Student: The target is a ThiJ/PfpI family intracellular protease from Legionella: MASLDGLKIAILLTDGFEQVEMVKPREALQSLGAQTFLISNKASVQGWNHTEKADFFKVDVFLENANPNEYDALLLPGGVRNPDTLRTIPEAIDFIKNIHEHHKVIGAICHGPWLLINAKIINARRLTSWPSIKIDLINAGGTWINRSVVQDRNIVTSRKPEDIPDFNQVLIEQLINYKKHHSHMKIEF

The starting nanobody, numbered sequentially, is: QVQLQESGGGSVQPGGSLTLSCAASGYIDSDISMGWFRQAPGKENEGVAAISGTSGTPTYADSVKGRFTISRDNAKDTVYLRMNSLKPEDTAIYYCASFELEGKVVRPIYYWGQGTQVTVSS

Structure prediction before any mutation:
Amino acid sequence: MASLDGLKIAILLTDGFEQVEMVKPREALQSLGAQTFLISNKASVQGWNHTEKADFFKVDVFLENANPNEYDALLLPGGVRNPDTLRTIPEAIDFIKNIHEHHKVIGAICHGPWLLINAKIINARRLTSWPSIKIDLINAGGTWINRSVVQDRNIVTSRKPEDIPDFNQVLIEQLINYKKHHSHMKIEF
Amino acid sequence: QVQLQESGGGSVQPGGSLTLSCAASGYIDSDISMGWFRQAPGKENEGVAAISGTSGTPTYADSVKGRFTISRDNAKDTVYLRMNSLKPEDTAIYYCASFELEGKVVRPIYYWGQGTQVTVSS
């Protein structure tokens, strides 16, 4: 039985995401048995390799039809255009808020943490991001830390593609803990 | 990164006592609850004791009430489980954890230790 078997992972994105920041975490989680779902306001989304267009990906669930209660965790890839667009979409922000209200794991990398600002869930949180948005996070009440991965409760953040191995390790650890807690453990005292 | 390290496990005869400790490395918000879970051979994990981050109020599983005491030293980021009147049924791997606690319900566990073995046998 794979470590993440039975878990459903939402990946919320639109055009302009940093391709490796979606593909590599997705591959790592899928290799351990998780199901992943691309969720977007579009039927197809285009990744980017830094400043150059990359591949197109089919979207599994339209954002307007996505029920956040059906997912065990949320991934927010970076890229600049991707989160810059998503942060203006009320349904995207509501999706993130719902995941957070249920204390589910949220992984965000690079510029992805912009979305957490709009969801108003980073006050008094320790986190990281692409360095250029550090001041945005601080102004929103967060404590920015220059590390490859920062976890504060349910929120896991990283800065850039080179951080993905550490990002993946912490995400996997948290999802294993989530699965143990919600599958086979008495959660009352 | 936060890591929880348990210590104090070991073997003891029935009726004996042990005190487990859990040291946190890294930052843990003082408002987060901490506590102990255990897993006996062939059984599911079960909650043992918790101490609320916001109120400091302890909560115990019925099976350990009156025998176990949880306490927390926020100055050292350390949680203790004093276990008295140990029974063979208390044999398990004991895990320290940090979590949200809504009444008696855990939602969810954020940090989870590696575990320490407690064996109660004659």
């Amino acid at each position: 039985m794979a470590s993440l078997d039975g878990l459903k992972i939402a990946i919320l994105l639109t055009d302009g995401f940093e391709q490796v920041e979606m593909v590599k975490p997705r591959e790592a989680l899928q290799s351990l048995g998780a199901q992943t779902f691309l969720i977007s306001n579009k039927a197809s989304v285009q990744g980017w390799n830094h400043t150059e267009k990359a591949d197109f990906f089919k979207v599994d669930v339209f954002l307007e039809n996505a029920n956040p209660n059906e997912y065990d965790a949320l991934l927010l890839p970076g890229g600049v255009r991707n989160p810059d667009t998503l942060r203006t979409i009320p349904e995207a922000i509501d999706f993130i808020k719902n995941i957070h209200e249920h204390h589910k794991v949220i992984g965000a990398i690079c510029h992805g943490p912009w979305l957490l600002i709009n969801a108003k869930i980073i006050n008094a949180r320790r986190l990281t991001s692409w360095p250029s948005i550090k001041i945005d996070l601080i102004n929103a009440g967060g404590t920015w830390i220059n590390r490859s991965v920062v976890q504060d409760r349910n929120i896991v953040t990283s800065r850039k593609p080179e951080d993905i191995p550490d990002f993946n390790q912490v995400l996997i650890e948290q999802l294993i803990n989530y699965k143990k807690h919600h599958s086979h453990m008495k959660i009352e005292f | 990164q936060v890591q929880l390290q348990e210590s104090g496990g070991g073997s003891v005869q029935p009726g004996g006592s042990l005190t487990l400790s859990c040291a946190a490395s890294g930052y843990i918000d003082s408002d987060i609850s901490m506590g102990w879970f255990r897993q006996a051979p062939g059984k599911e994990n079960e909650g043992v004791a918790a101490i609320s981050g916001t109120s400091g109020t302890p909560t115990y599983a019925d099976s350990v009430k009156g025998r176990f005491t949880i306490s927390r030293d926020n100055a050292k980021d350390t949680v203790y489980l004093r276990m008295n009147s140990l029974k063979p049924e208390d044999t398990a791997i004991y895990y320290c954890a940090s979590f949200e606690l809504e009444g008696k319900v855990v939602r969810p566990i954020y940090y989870w230790g590696q575990g320490t073995q407690v064996t109660v046998s004659s």

Tutor: All structures and outcomes here are computed predictions, and none is confirmed by experiment.

Student: The first candidate has R107→K and Y110→D in the binder's CDR3 loop. What happens?

Tutor: The starting design has no reliable placement on the target, so the old contacts are unknown. The candidate scores below it and is set aside. Its placement is also uncertain, leaving no contacts to explain the drop.

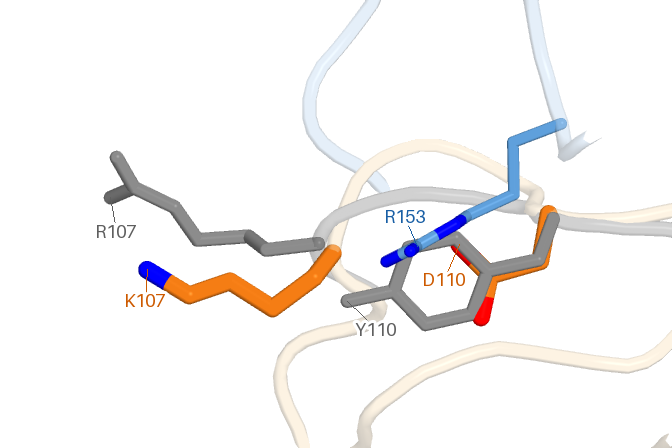
Y110→D and R107→K near target R153, with the old binder laid onto the new pose, old side chains gray, new ones orange and target residues blue. In every panel, a dashed line is a polar contact in that particular model; the text counts only contacts that most of the models share.

Student: What about D29→A in CDR1 with L101→F in CDR3?

Tutor: Again the old contacts are unknown. The candidate scores about level with the start and still finds no definite position, so the start remains the working design.

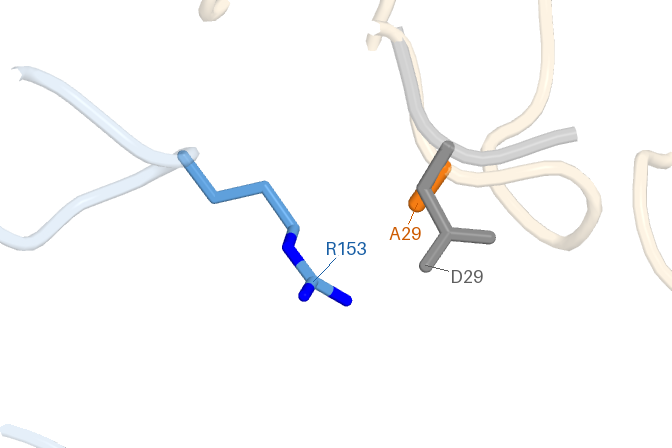
D29→A beside target R153.

Student: And D29→A with K104→R in CDR3?

Tutor: Neither old residue has an identifiable partner. This candidate is superior by the score and becomes the working design. A pose now emerges: A29 grazes target R153, while R104 rests against target F189 and hydrogen-bonds to its backbone. That may anchor the target's C-terminus, although K104→R is never tested alone.

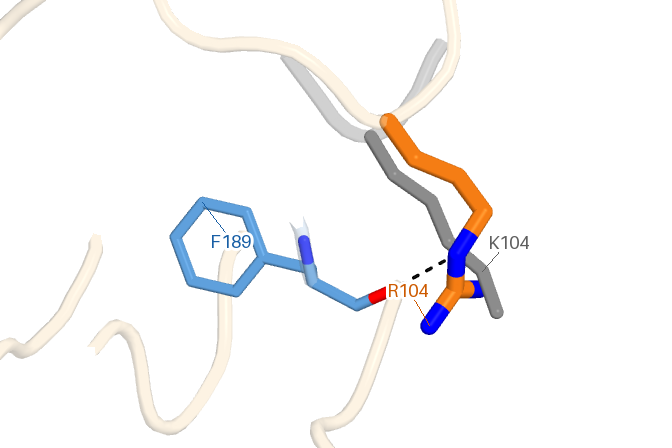
K104→R beside target F189.

Student: What comes of adding I32→L in CDR1, with V106→P and R107→L in CDR3?

Tutor: I32 lies against target R153, and R107 brushes target H103 and H181. V106 contacts target H181, I187 and F189, with backbone hydrogen bonds to H181 and I187. The substitutions are predicted to improve binding, and all carry forward. P106 stays against target I187 and F189, L32 only skims R153, and L107 has no stable partner. Binder Q1 gains target V170, but binder D31 loses its salt bridge to R153, and binder E100 and E102 leave H103. Proline may stiffen the loop enough to offset those losses.

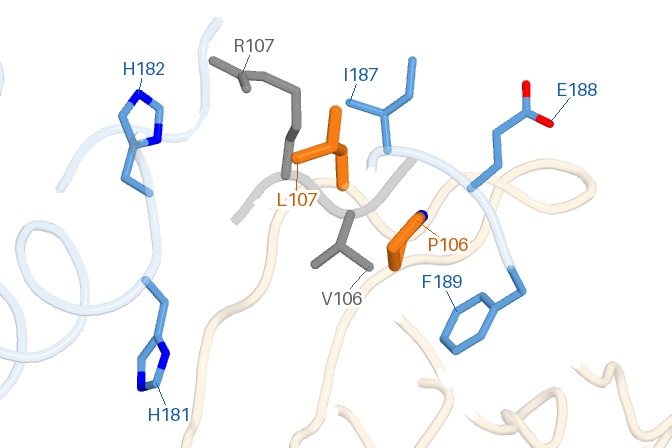
V106→P and R107→L with target H181, I187 and F189.

Student: How do Y27→F and L32→E in CDR1 fare with P108→E in CDR3?

Tutor: Y27 leans on target R126, L32 skims target R153, and P108 sits against target H103. The candidate is inferior by the score. Those contacts all persist, and binder Y111 adds packing against R153, so the contacts don't explain the decline.

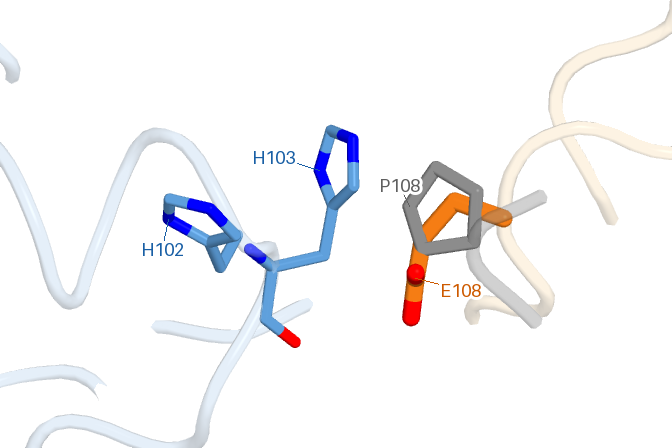
P108→E near target H102 and H103.

Student: Suppose the substitutions are A50→W in CDR2 and F99→I in CDR3.

Tutor: Both old residues press against target F189. This candidate scores far below the working design. The new side chains still reach F189, but binder R104 loses its hydrogen bonds there, and binder Q1 leaves target V170. Reshaping the pocket probably shifts the terminal phenylalanine away from its backbone partner.

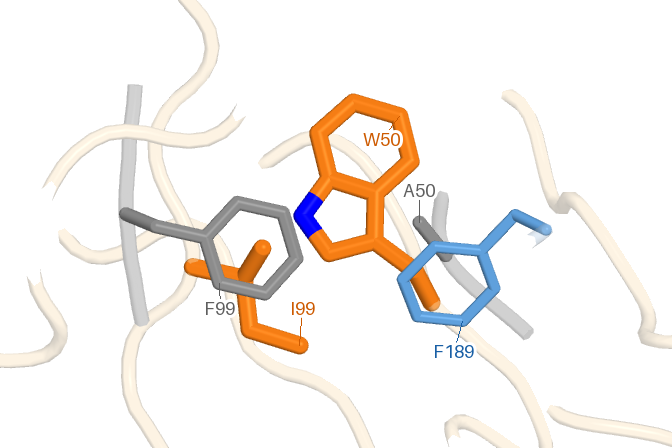
A50→W and F99→I around target F189.

Student: What about F99→T, Y110→Q and Y111→W, all in CDR3?

Tutor: F99 meets target F189, and Y110 lies against target R153 and N154. Y111 contacts target Q151 and hydrogen-bonds to the R153 backbone. The candidate is much less likely to bind, by the model, and has no dependable pose. Disturbing both patches together may be too much, though no single substitution can be blamed.

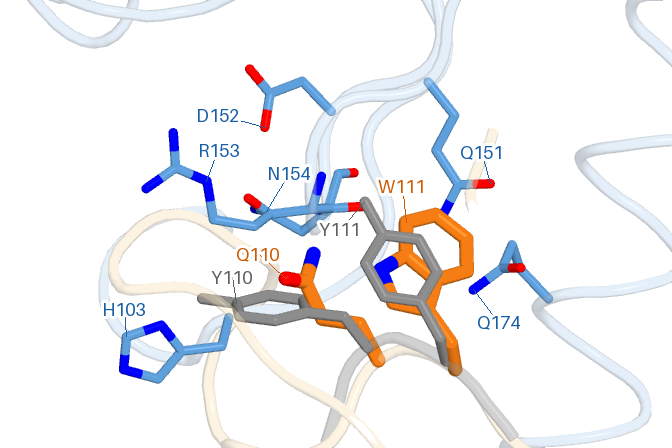
Y110→Q and Y111→W, laid onto the earlier design's pose, near target Q151, R153 and N154.

Student: And P108→L with I109→Y in the same loop?

Tutor: P108 touches target H103, and I109 touches target M185. The pair is predicted to impair binding severely. The binder's placement becomes uncertain, perhaps because the larger side chains crowd this stretch.

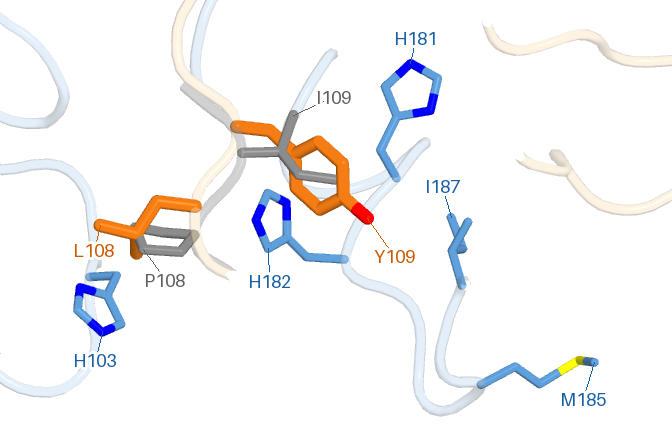
I109→Y and P108→L with target H103, H181 and M185.

Student: What do Y27→Q and P106→L do?

Tutor: Y27 rests on target R126, and P106 on target I187 and F189. By the score, this candidate is far inferior. Q27 hardly reaches R126, and L106 trades its packing for a backbone hydrogen bond to I187. Binder Y110 gains a hydrogen bond to target H103, while binder Q1 loses target V170. The new bonds apparently cannot replace the fit of the rings.

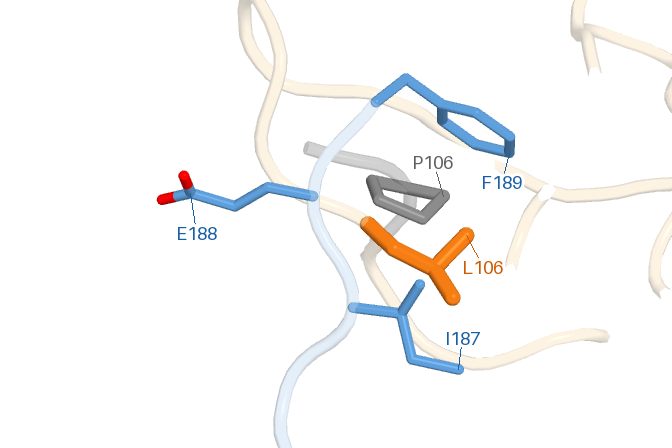
P106→L beside target I187, E188 and F189.

Student: How about A50→E and T59→D in CDR2, plus F99→W?

Tutor: All three old residues help enclose target F189. The candidate scores below the working design. E50 and D59 still touch F189, but W99 has no lasting contact, binder F37 and L101 lose F189, and binder R104 loses its backbone-to-backbone bond. Carboxylates are probably poor neighbours for a phenyl ring, and tryptophan may not fit.

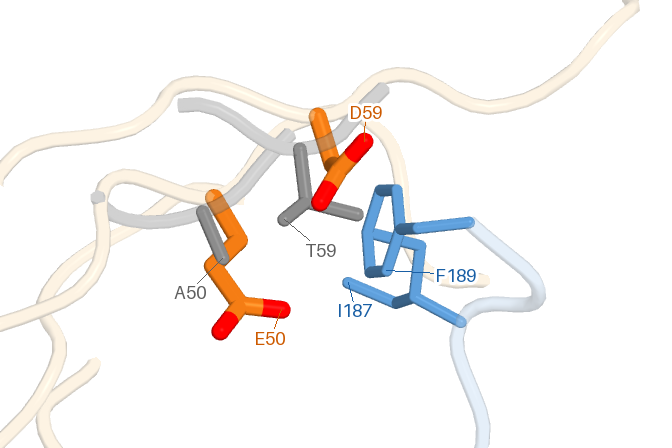
A50→E and T59→D near target I187 and F189.

Student: What follows from R104→K, Y110→R and Y111→S?

Tutor: R104 holds the backbone of target F189, while the tyrosines cover target Q151, R153 and N154. Predicted binding is greatly impaired, and no trustworthy pose remains. Losing both rings while placing a positive charge near target R153 is a plausible cause.

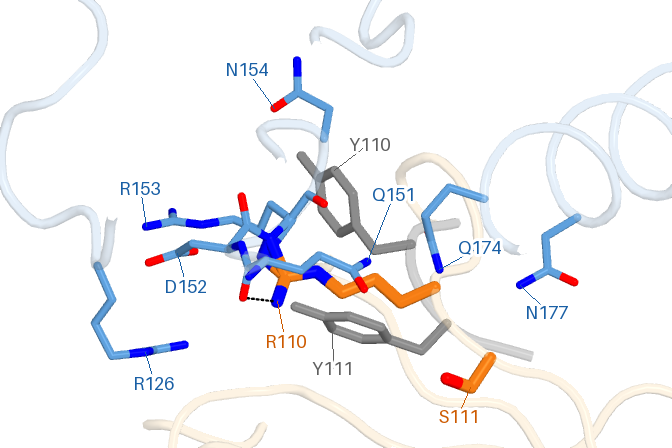
Y110→R and Y111→S with target Q151, R153 and N154.

Student: And from Y27→S, P108→T and Y111→F?

Tutor: Y27 contacts target R126, P108 target H103, and Y111 target Q151 and the R153 backbone. The candidate scores far below the working design and cannot be placed reliably. Phenylalanine lacks the hydroxyl that may supply Y111's hydrogen bond, but the other substitutions could matter as much.

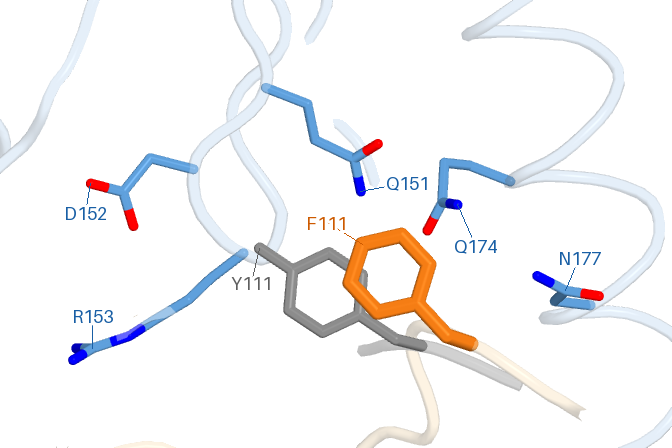
Y111→F near target Q151, D152 and R153.

Student: What if L101→M accompanies Y110→R?

Tutor: L101 sits against target F189, and Y110 against target R153 and N154. By the model, binding is much less likely, and the pose is unresolved. Repulsion between binder R110 and target R153 would fit both candidates carrying that arginine, though neither isolates it.

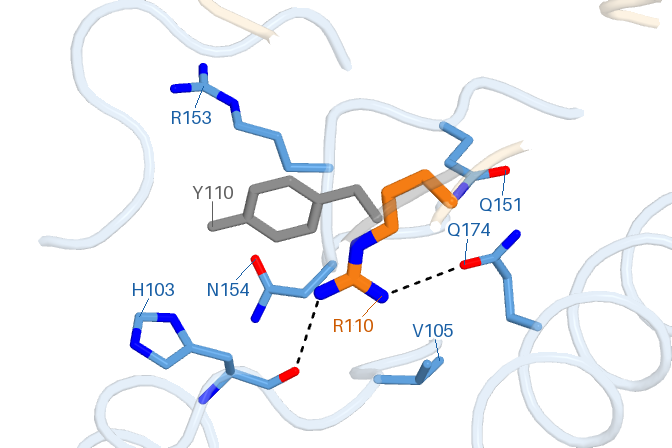
Y110→R with target H103, R153 and N154.

Student: How does P108→R with Y110→L compare?

Tutor: The proline meets target H103, and the tyrosine target R153 and N154. This pair is far inferior by the score, again without a settled pose. Leucine may be a poor stand-in for a flat ring with a polar tip, or arginine may be too bulky at 108.

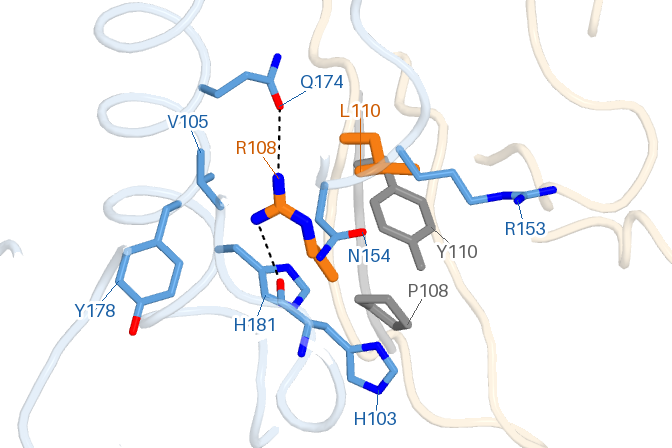
Y110→L and P108→R near target H103, R153 and N154.

Student: Back in CDR1, what about A29→V and L32→I?

Tutor: Both old residues touch target R153 only lightly. The candidate is less likely to bind, by the model. V29 sits more firmly on R153, but I32 has no consistent partner, and binder Q1 loses target V170. Side chains that branch close to the backbone may shift the loop unfavorably.

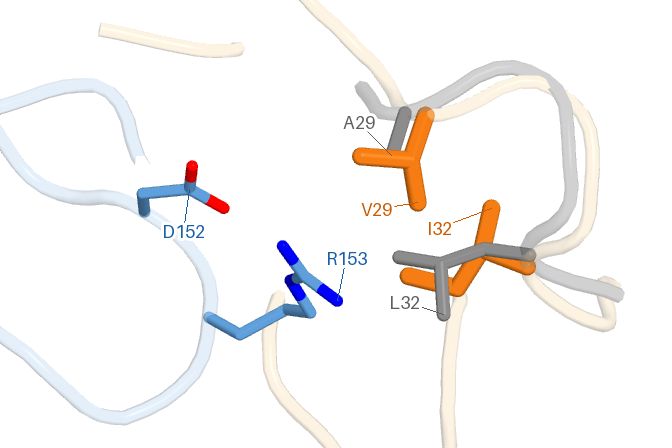
A29→V and L32→I beside target D152 and R153.

Student: And Y27→F with I109→K?

Tutor: Y27 lies on target R126, and I109 on target M185. These substitutions are predicted to impair binding. F27 keeps its contact, whereas K109 leaves M185 and just grazes target I187. A charge probably suits those nonpolar neighbours poorly, though the lost hydroxyl at 27 may contribute.

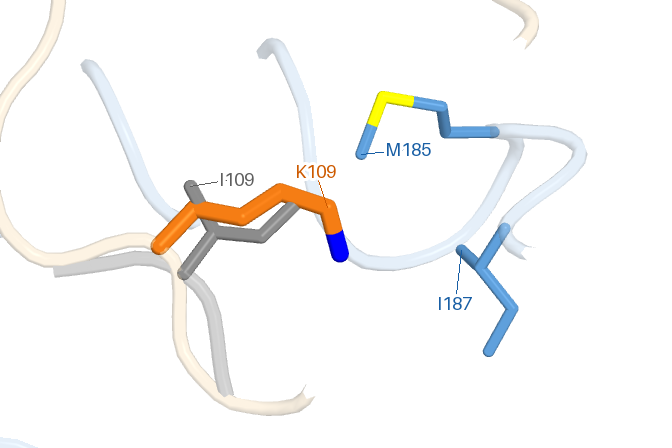
I109→K near target M185 and I187.

Student: What happens with Y27→W and Y111→P?

Tutor: Y27 meets target R126, while Y111 engages target Q151 and the R153 backbone. The candidate scores far below the working design, with no clear placement. Proline removes both the aromatic ring and a backbone hydrogen donor, which may distort the end of CDR3. Tryptophan's share is unknown.

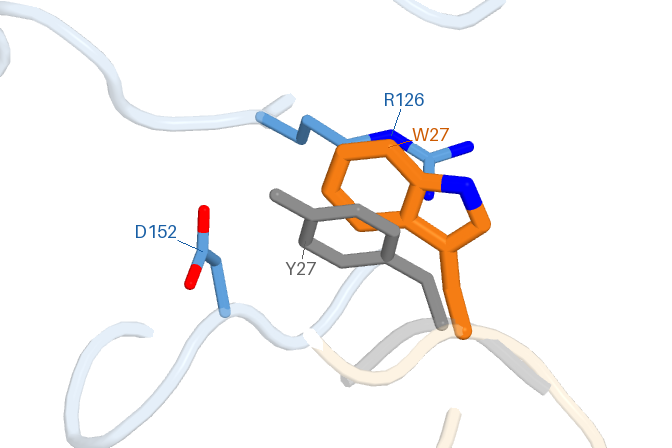
Y27→W, laid onto the earlier design's pose, near target R126 and D152.

Student: And with P108→G and I109→V?

Tutor: P108 rests against target H103, and I109 against target M185. This candidate scores far above the working design and replaces it. G108 only brushes H103, and V109 has no persistent contact. The gains appear elsewhere: binder L107 now meets H103, and in the binder's framework E44 lies against target K186 while E46 forms a salt bridge with it. Smaller residues and a more flexible backbone may let the surrounding surface settle closer.

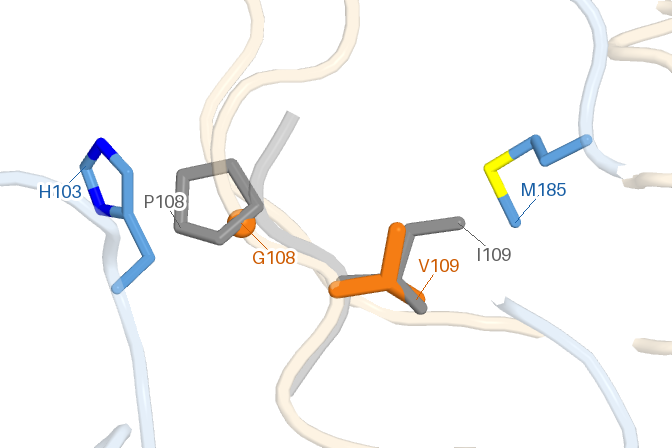
I109→V and P108→G with target H103 and M185.

Student: Which design is best overall?

Tutor: That one, which carries D29→A, I32→L, K104→R, V106→P, R107→L, P108→G and I109→V. It is far superior to the start by the score, and its interface is predicted with confidence.

Its sequence is: QVQLQESGGGSVQPGGSLTLSCAASGYIASDLSMGWFRQAPGKENEGVAAISGTSGTPTYADSVKGRFTISRDNAKDTVYLRMNSLKPEDTAIYYCASFELEGRVPLGVYYWGQGTQVTVSS

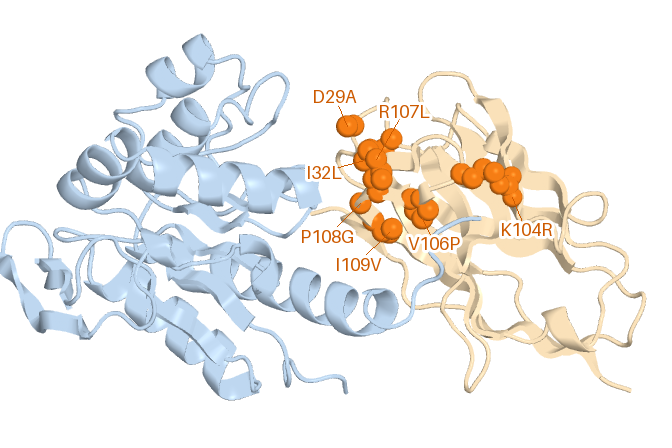
The whole final complex, with the target pale blue, the binder pale orange and side chains that differ from the start as orange spheres.

Student: So what does this target want from a binder?

Tutor: The predictions favor a largely nonpolar pocket for target F189, built from binder F37, A50, T59, F99, L101 and P106, with R104 hydrogen-bonding to the target's backbone. The framework holds the preceding stretch: binder N45 pairs with the backbone of target H184 and K186, acidic E46 complements that lysine, and the binder's aromatic Y95 and W112 lie against the helix around target H181.

They also favor tyrosines at binder positions 27, 110 and 111, whose rings can lie along the polar side chains of target R126, Q151, R153 and N154. Binder E100 and Y110 add hydrogen bonds to target H103. At 108 and 109, the small glycine and valine pair scores best.

The predictions disfavor bulk or acidic residues in the F189 pocket, large or charged residues at 108 and 109, and replacing F99 or those tyrosines. Because every candidate combines substitutions, each single-position preference remains an inference.